# Editing a minibinder against a CBS domain-containing protein

The binder covered a surface of its target, a CBS domain-containing protein, formed by two helical stretches and their adjoining loops. Hydrophobic side chains lay there among threonines, amides and charged groups.

Target sequence: MNSVNQIMSKNVACVSSSQSIQEAAQLMSQHNVGSIPVVDNSQMKGIITDRDITLRTTAEGRESNTKVSDVMTSHVVSGSPDMSYEEASQMMAQNQIRRLPIVENGQLAGMVALGDLSVNQLSNDSAGSALSNISDQHK

Starting binder sequence: DFVFDDDFDFDDDDDLERAAELFRAALRSGRAGSFSKRNLRKLARYLYDRGRYRPFVYVYVYLNR

Here is the predicted structure of the unmutated complex.
């Protein structure tokens, strides 16, 4: 019926595991996002977040040329293209994330933002709960 | 060099957020060099202490480029 494949962004800004945290931060700034998928040879390897960079670089005194693989989160919460809007909204709420990578056969297929789900109003109750929970915890 | 106004207060959350947004805009337009390193180190410290990770990353990575 209504699957995330219909609304996911397919042109997703990514970095490779051997790129620098400076390059990841530039993409975060350019796209105003707090997380960037890490993809090597078409395979999803992890996600790098502003929290990862902040906490892991300051604790270890790392420079901006530090490799993404040294600070990224390898344990990725992801969805599949045939996932419903409601399932995606519930997963994002449960894991307290605003952007859900969509993975198929180990490859990044797209990205779903929580706002995309609420704009479409197809999962209104579920998206509303997720936005409220995330907002409350991030304040 | 960029200078914060006379009433600027790093302990004020609204001023801190305004400074972070000014720096982000300067990064996007290639004018980040107008900020002194001293002011950016102070900005980074205050952002870190408040858990403002995204703007902290912009400042920290720029300072350590």
């Amino acid at each position: 019926m209504n699957s995330v494949n219909q609304i996911m962004s397919k042109n997703v800004a990514c970095v490779s595991s051997s790129q620098s945290i400076q390059e990841a931060a530039q993409l975060m700034s350019q796209h105003n996002v707090g997380s960037i998928p890490v993809v090597d040879n078409s395979q999803m390897k992890g996600i790098i977040t502003d929290r990862d960079i902040t906490l892991r670089t300051t604790a270890e005194g790392r420079e901006s040329n530090t490799k993404v693989s040294d600070v990224m989160t390898s344990h990725v919460v992801s969805g599949s293209p045939d996932m419903s809007y409601e399932e995606a909204s519930q997963m994002m709420a449960q894991n307290q994330i605003r952007r859900l990578p969509i993975v198929e056969n180990g490859q990044l297929a797209g990205m779903v933002a929580l706002g995309d789900l609420s704009v479409n109003q197809l999962s209104n109750d579920s998206a509303g709960s997720a936005l409220s929970n995330i907002s409350d915890q991030h304040k | 060099d960029f200078v914060f106004d006379d009433d600027f207060d790093f302990d004020d959350d609204d001023d801190l957020e305004r400074a972070a947004e000014l720096f982000r805009a300067a990064l996007r337009s290639g004018r980040a060099g107008s900020f002194s390193k001293r002011n950016l180190r102070k900005l980074a410290r205050y952002l870190y202490d408040r858990g403002r990770y995204r703007p902290f990353v912009y400042v920290y990575v720029y300072l350590n480029r």

The 65-residue minibinder met this surface mainly through its third helix. Each candidate was made from and compared with the template, the best design up to that point. All structures and binding effects were computed, and confirming them would take experiments.

## Arg24→Gln/Arg28→Tyr/Arg54→Asn

Arg24→Gln/Arg28→Tyr/Arg54→Asn gave weaker predicted binding, and the starting design remained the template. In that design, Arg24 and Arg28 of the binder's first helix hydrogen-bonded to the backbone of target Ser29, while Arg54 of the third helix formed a salt bridge with target Asp50. The candidate could not be placed reliably, so its contacts were unknown and the loss could not be assigned to one arginine.

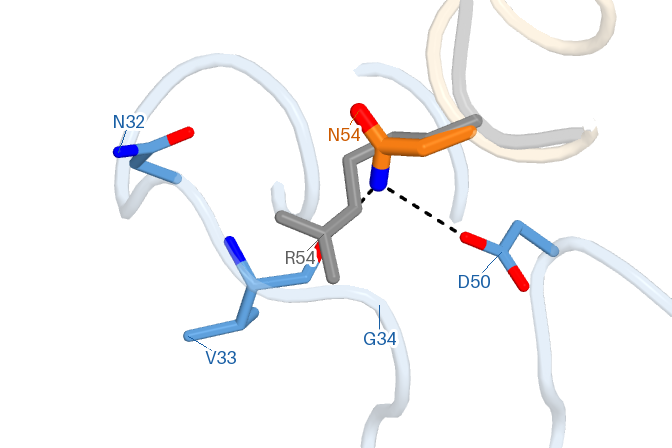
Arg54→Asn is shown with the old side chain in gray, the new one in orange and target Asn32, Val33, Gly34 and Asp50 in blue. Dashes in these pictures mark polar contacts in a single prediction; the text follows the consensus of the predictions, so the two can differ.

## Phe56→His/Tyr60→Phe/Val61→Ala

A predicted gain followed Phe56→His/Tyr60→Phe/Val61→Ala, and these third-helix edits entered the template. His56 kept the packing against target Thr54 and Thr58 and added hydrogen bonds to both, as a polar ring can beside hydroxyl groups. Phe60 gave up the tyrosine's hydrogen bond to the backbone of target Arg62 but reached the hydrophobic target residues Ile21, Ala25 and Ile53. The smaller Ala61 stayed against target Ala25, and its backbone hydrogen-bonded to target Gln22 and Gln26. Any of these changes could have contributed.

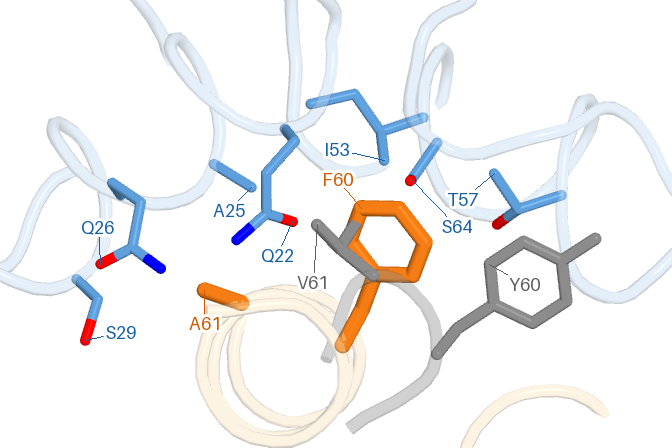
Tyr60→Phe/Val61→Ala is shown with target Gln22, Ala25, Gln26, Ile53 and Thr57.

## Tyr48→Phe

Tyr48→Phe left predicted binding about the same and was not adopted. From the binder's second helix, either ring rested on target Thr54, Thr58 and Ala59, suggesting that the hydroxyl added little.

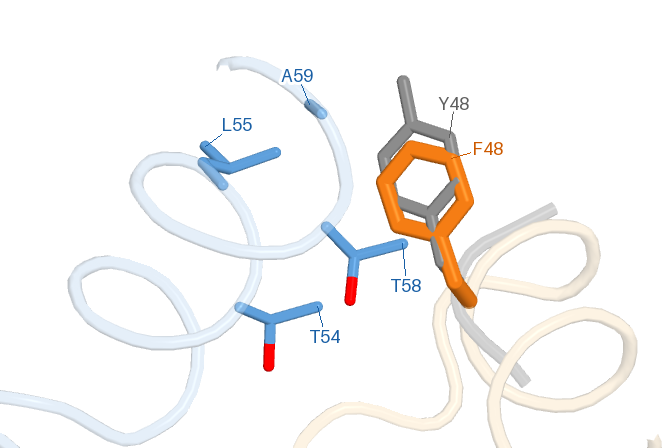
Tyr48→Phe appears beside target Thr54, Leu55, Thr58 and Ala59.

## Tyr48→Leu/Phe60→Trp

With Tyr48→Leu/Phe60→Trp, predicted binding was much stronger, and the candidate became the template. Leu48 covered the same target residues as the tyrosine. Trp60 retained the contacts with target Ile21, Ala25, Ile53, Thr57 and Ser64 and extended to target Gln22, which lost its hydrogen bond to binder Ala61. The larger indole plausibly filled this partly hydrophobic patch better, although neither edit was tested alone.

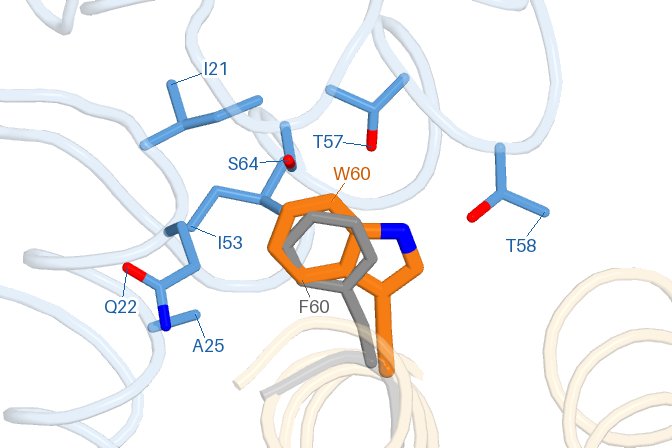
Phe60→Trp is drawn among target Ile21, Gln22, Ala25, Ile53, Thr57 and Ser64.

## Arg24→Pro/Val57→Tyr

Arg24→Pro/Val57→Tyr was far inferior by the score and was discarded. In the template, Arg24 only grazed target Asn32, whereas Val57 nestled among target Ala25, Met28, Asp50 and Ile53. No dependable arrangement emerged for the candidate. Tyrosine may have been too large for the valine's site, and proline, which lacks a backbone amide hydrogen, may have disturbed the first helix.

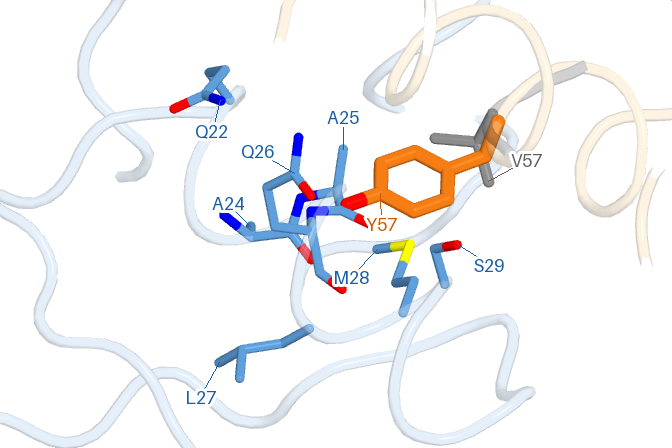
Val57→Tyr is overlaid on the template's pose near target Ala25, Met28 and Ser29.

## Tyr53→Ser/Tyr58→Met

Tyr53→Ser/Tyr58→Met brought a large predicted loss, so the template kept both third-helix tyrosines. Ser53 still touched target Asp50 and Arg51 but no longer reached target Thr54. Tyr58 had lain against target Met28, Ser29 and Asn32, hydrogen-bonding to Asn32 and the Val33 backbone; methionine merely brushed target Ser29. The salt bridge from binder Arg54 also disappeared, so the rings may have supported neighboring contacts as well as their own.

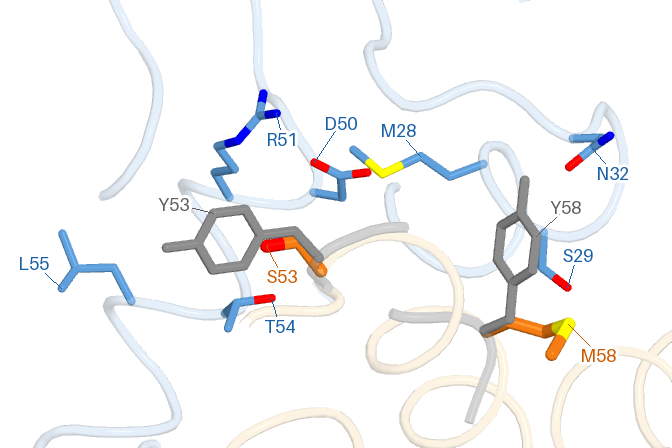
Tyr53→Ser/Tyr58→Met is shown with target Met28, Ser29, Asn32, Asp50, Arg51 and Thr54.

## Ala61→Arg

Ala61→Arg made predicted binding much weaker and was not kept. Arginine still lay against target Ala25 and Gln26, but the backbone hydrogen bond to Gln26 was lost, as was the salt bridge between binder Arg54 and target Asp50. New hydrogen bonds elsewhere did not compensate. A small side chain here probably let the third helix sit close to the target.

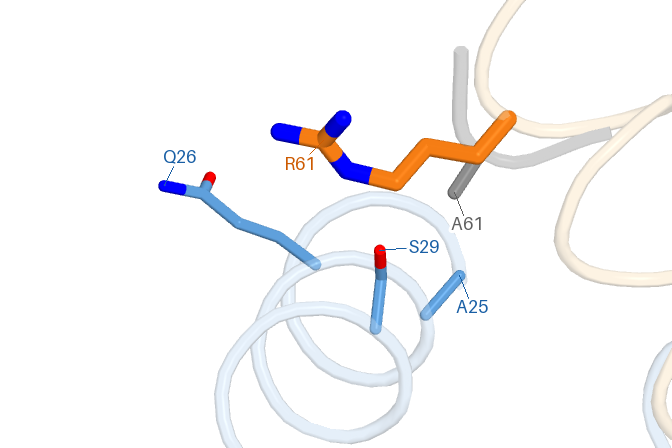
Ala61→Arg appears beside target Ala25, Gln26 and Ser29.

## Ala44→Leu

Ala44→Leu was superior by the score and joined the template. Alanine at this second-helix position had made no consistent target contact, and leucine only just reached target Thr58. So light a touch did not readily explain the gain; better helix packing within the binder was one possibility.

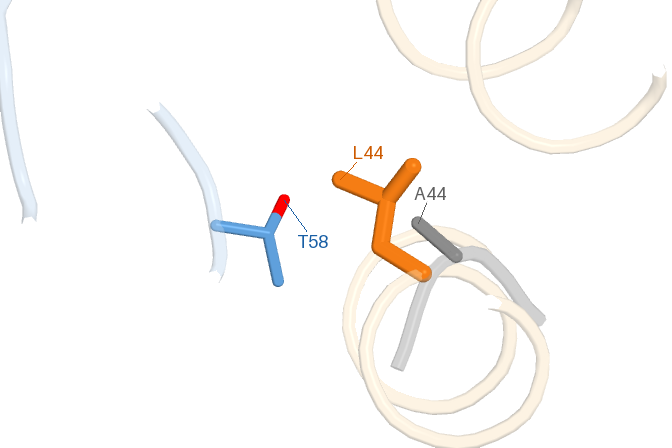
Ala44→Leu is drawn with target Thr58.

## Arg24→Tyr

Predicted binding was weaker with Arg24→Tyr, leaving the template unchanged. Both side chains only skimmed target Asn32. Elsewhere, binder Tyr58 gained a hydrogen bond to the backbone of target Val33, and binder Arg54 lost contact with target Gly34. These small shifts offered no clear explanation.

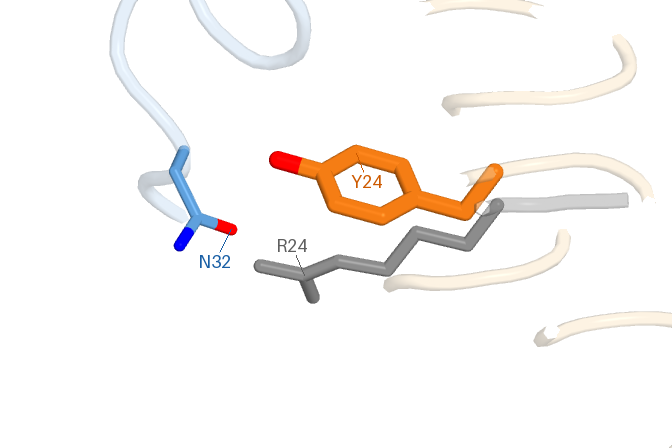
Arg24→Tyr is shown beside target Asn32.

## Glu17→Arg/Leu48→Phe/Arg65→Gln

The candidate carrying Glu17→Arg/Leu48→Phe/Arg65→Gln showed a large predicted loss and was set aside. In the template, Glu17 of the first helix had no stable target contact, Leu48 rested on target Thr54, Thr58 and Ala59, and the terminal Arg65 grazed target Gln22 and Gln26. The candidate's placement was too uncertain to interpret. Reversing the charge at position 17 might have unsettled the binder itself, but that edit was not isolated.

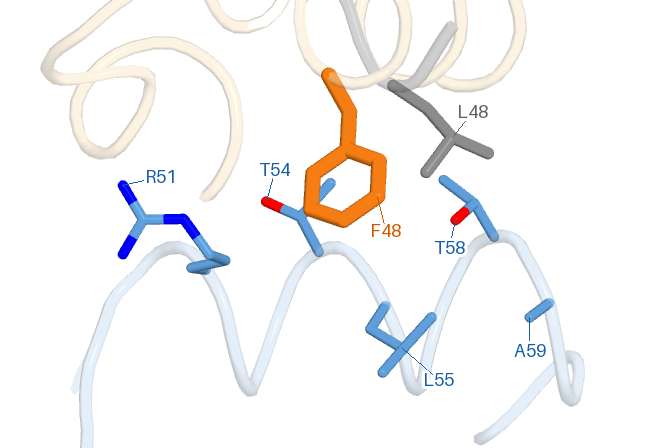
Leu48→Phe appears with target Arg51, Thr54, Leu55, Thr58 and Ala59.

## Leu27→Lys/Tyr53→Glu

Leu27→Lys/Tyr53→Glu gave much weaker predicted binding and was dropped. Leu27, in the first helix, had lightly touched target Ser29, while Tyr53 had covered target Asp50, Arg51 and Thr54. Glutamate removed that aromatic surface and could have been repelled by target Asp50. Without a trustworthy model of the complex, however, the lysine could not be excluded as a cause.

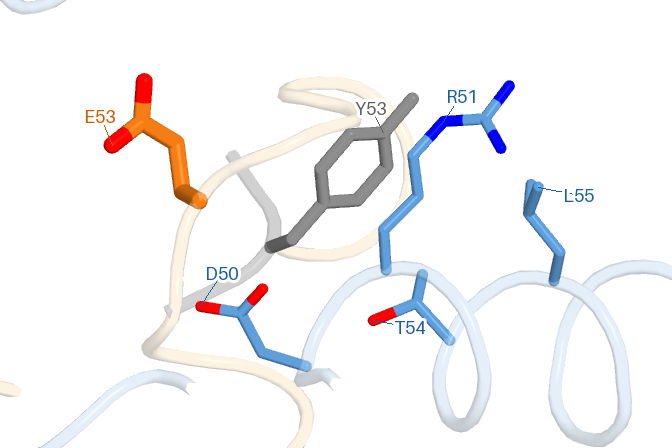
Tyr53→Glu is overlaid on the template's pose beside target Asp50, Arg51, Thr54 and Leu55.

## Arg65→Gln

Arg65→Gln alone was essentially neutral by the score, and the template kept arginine. Either residue made only glancing contact with target Gln22 and Gln26, so the side-chain charge at the binder's end appeared dispensable.

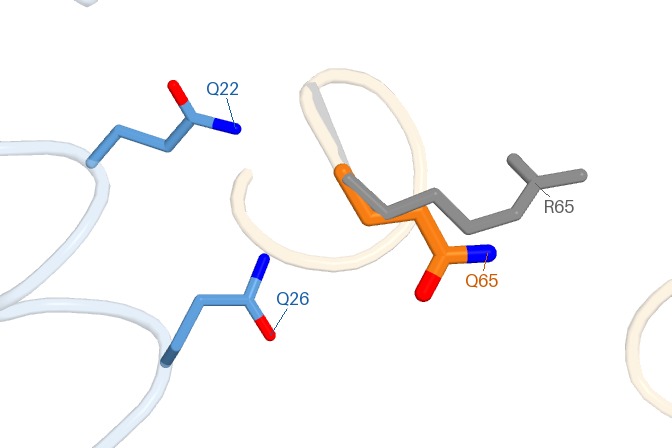
Arg65→Gln is drawn near target Gln22 and Gln26.

## Arg54→Asn

On its own, Arg54→Asn caused a large predicted loss and was rejected. Arginine had paired with target Asp50, lain along target Val33 and Gly34, and hydrogen-bonded to the backbone of target Asn32. The short, neutral asparagine kept only a faint contact with Asp50, and the binder shifted on the target. Both length and positive charge seemed necessary to link the target's loop and helix.

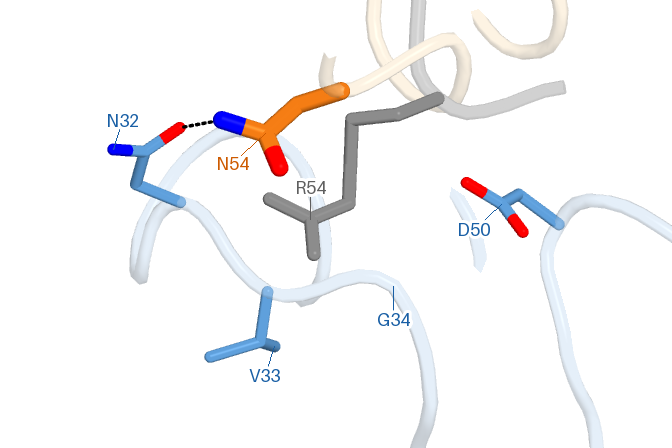
Arg54→Asn is shown with target Asn32, Val33, Gly34 and Asp50.

## Asn64→Tyr

Asn64→Tyr proved far inferior by the score, and asparagine stayed. At the end of the third helix, Asn64 had sat against target Ser64 while its backbone hydrogen-bonded to target Gln22. Tyrosine scarcely met either residue. Because the lost bond came from the backbone, the bulky ring had probably displaced the helix end.

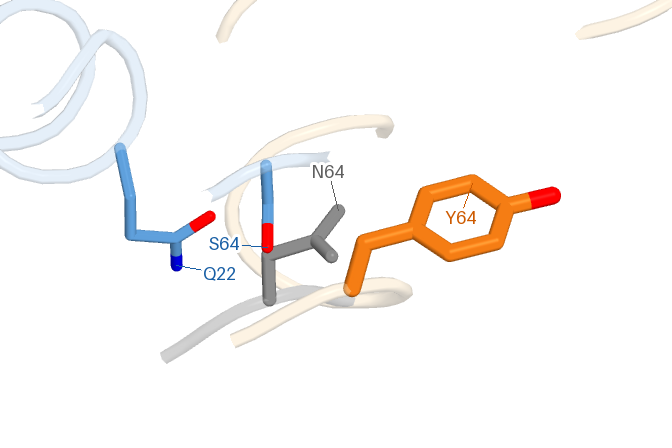
Asn64→Tyr appears beside target Gln22 and Ser64.

## Arg24→Tyr/Arg65→Gln

Together, Arg24→Tyr/Arg65→Gln left predicted binding roughly level, and the template stood. Tyr24 now packed against target Asn32 and hydrogen-bonded to it, while Gln65 remained at the margin. Tyrosine had thus been unfavorable alone and neutral in this pair, and even a new hydrogen bond brought no net advantage over the template.

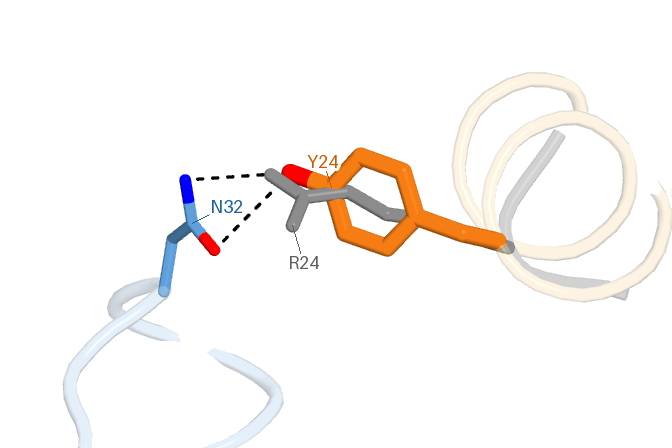
Arg24→Tyr is drawn with target Asn32.

## Arg31→Glu/Leu48→Phe/Arg65→Gln

Arg31→Glu/Leu48→Phe/Arg65→Gln was comparable to the template by the score and was not carried forward. Binder loop position 31 made no lasting target contact with either charge, Phe48 covered target Thr54, Thr58 and Ala59 as leucine had, and Gln65 stayed peripheral. Tolerance of the last two edits pointed to Glu17→Arg as the likely source of the loss when it accompanied them earlier.

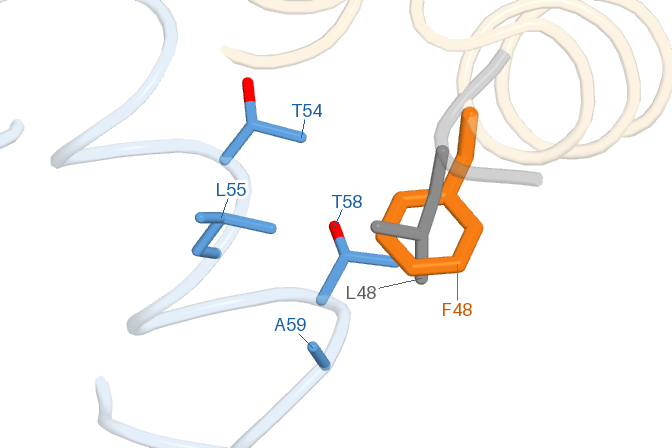
Leu48→Phe is shown against target Thr54, Leu55, Thr58 and Ala59.

## Leu27→Ile/Leu44→Ile/Trp60→Arg

After Leu27→Ile/Leu44→Ile/Trp60→Arg, predicted binding was much weaker, and the template was retained. The leucines had made only marginal target contacts, whereas Trp60 had spread across the patch around target Ile21, Ala25 and Ile53. A charged arginine would be expected to suit that patch poorly, although the β-branched isoleucines could also have strained their helices. The candidate had no well-defined placement to distinguish these explanations.

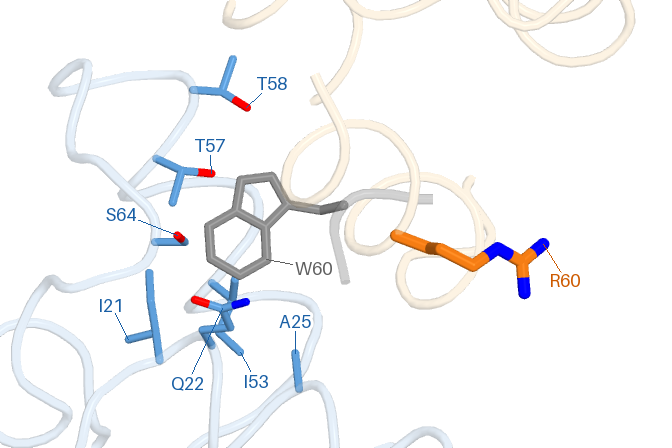
Trp60→Arg appears among target Ile21, Gln22, Ala25, Ile53, Thr57 and Ser64.

## Ala44→Leu/Tyr48→Leu/Phe56→His/Tyr60→Trp/Val61→Ala

The best design overall carried Ala44→Leu/Tyr48→Leu/Phe56→His/Tyr60→Trp/Val61→Ala. Its predicted binding was much stronger than that of the starting design, and its interface was modelled with confidence.

Final binder sequence: DFVFDDDFDFDDDDDLERAAELFRAALRSGRAGSFSKRNLRKLLRYLLDRGRYRPHVYVWAYLNR

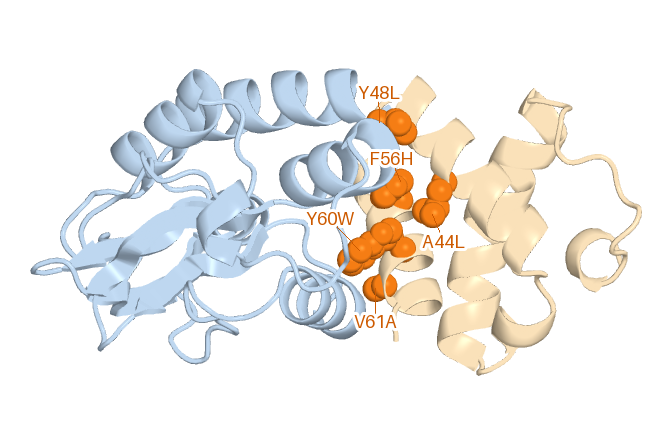
The final complex is shown with the target in pale blue, the binder in pale orange and the side chains that differ from the start as orange spheres.

The predictions favored an interface carried by the binder's third helix. Toward its end, they preferred a large aromatic residue, Trp60, over target Ile21, Ala25 and Ile53, with compact residues nearby at Val57, Ala61 and Asn64. Earlier in the helix, they called for the long, positive Arg54 opposite target Asp50. The favored design also placed Tyr53 over target Asp50 and Arg51, Tyr58 beside target Asn32, and the polar ring of His56 against target Thr54 and Thr58. The evidence for binder positions 53, 56, 57, 58 and 60 came only from combined edits.

On the binder's second helix, the predictions favored leucine at position 44 and accepted either leucine or an aromatic ring at 48. Peripheral positions 31 and 65 tolerated the changes tried, and no edit at 24 offered a gain. The clearest things to avoid were shortening and neutralizing Arg54 and adding bulk at 61 or 64. Less directly, the predictions also disfavored enlarging Val57, removing the rings at 53 and 58, placing a charge at 60 and reversing the charge at 17.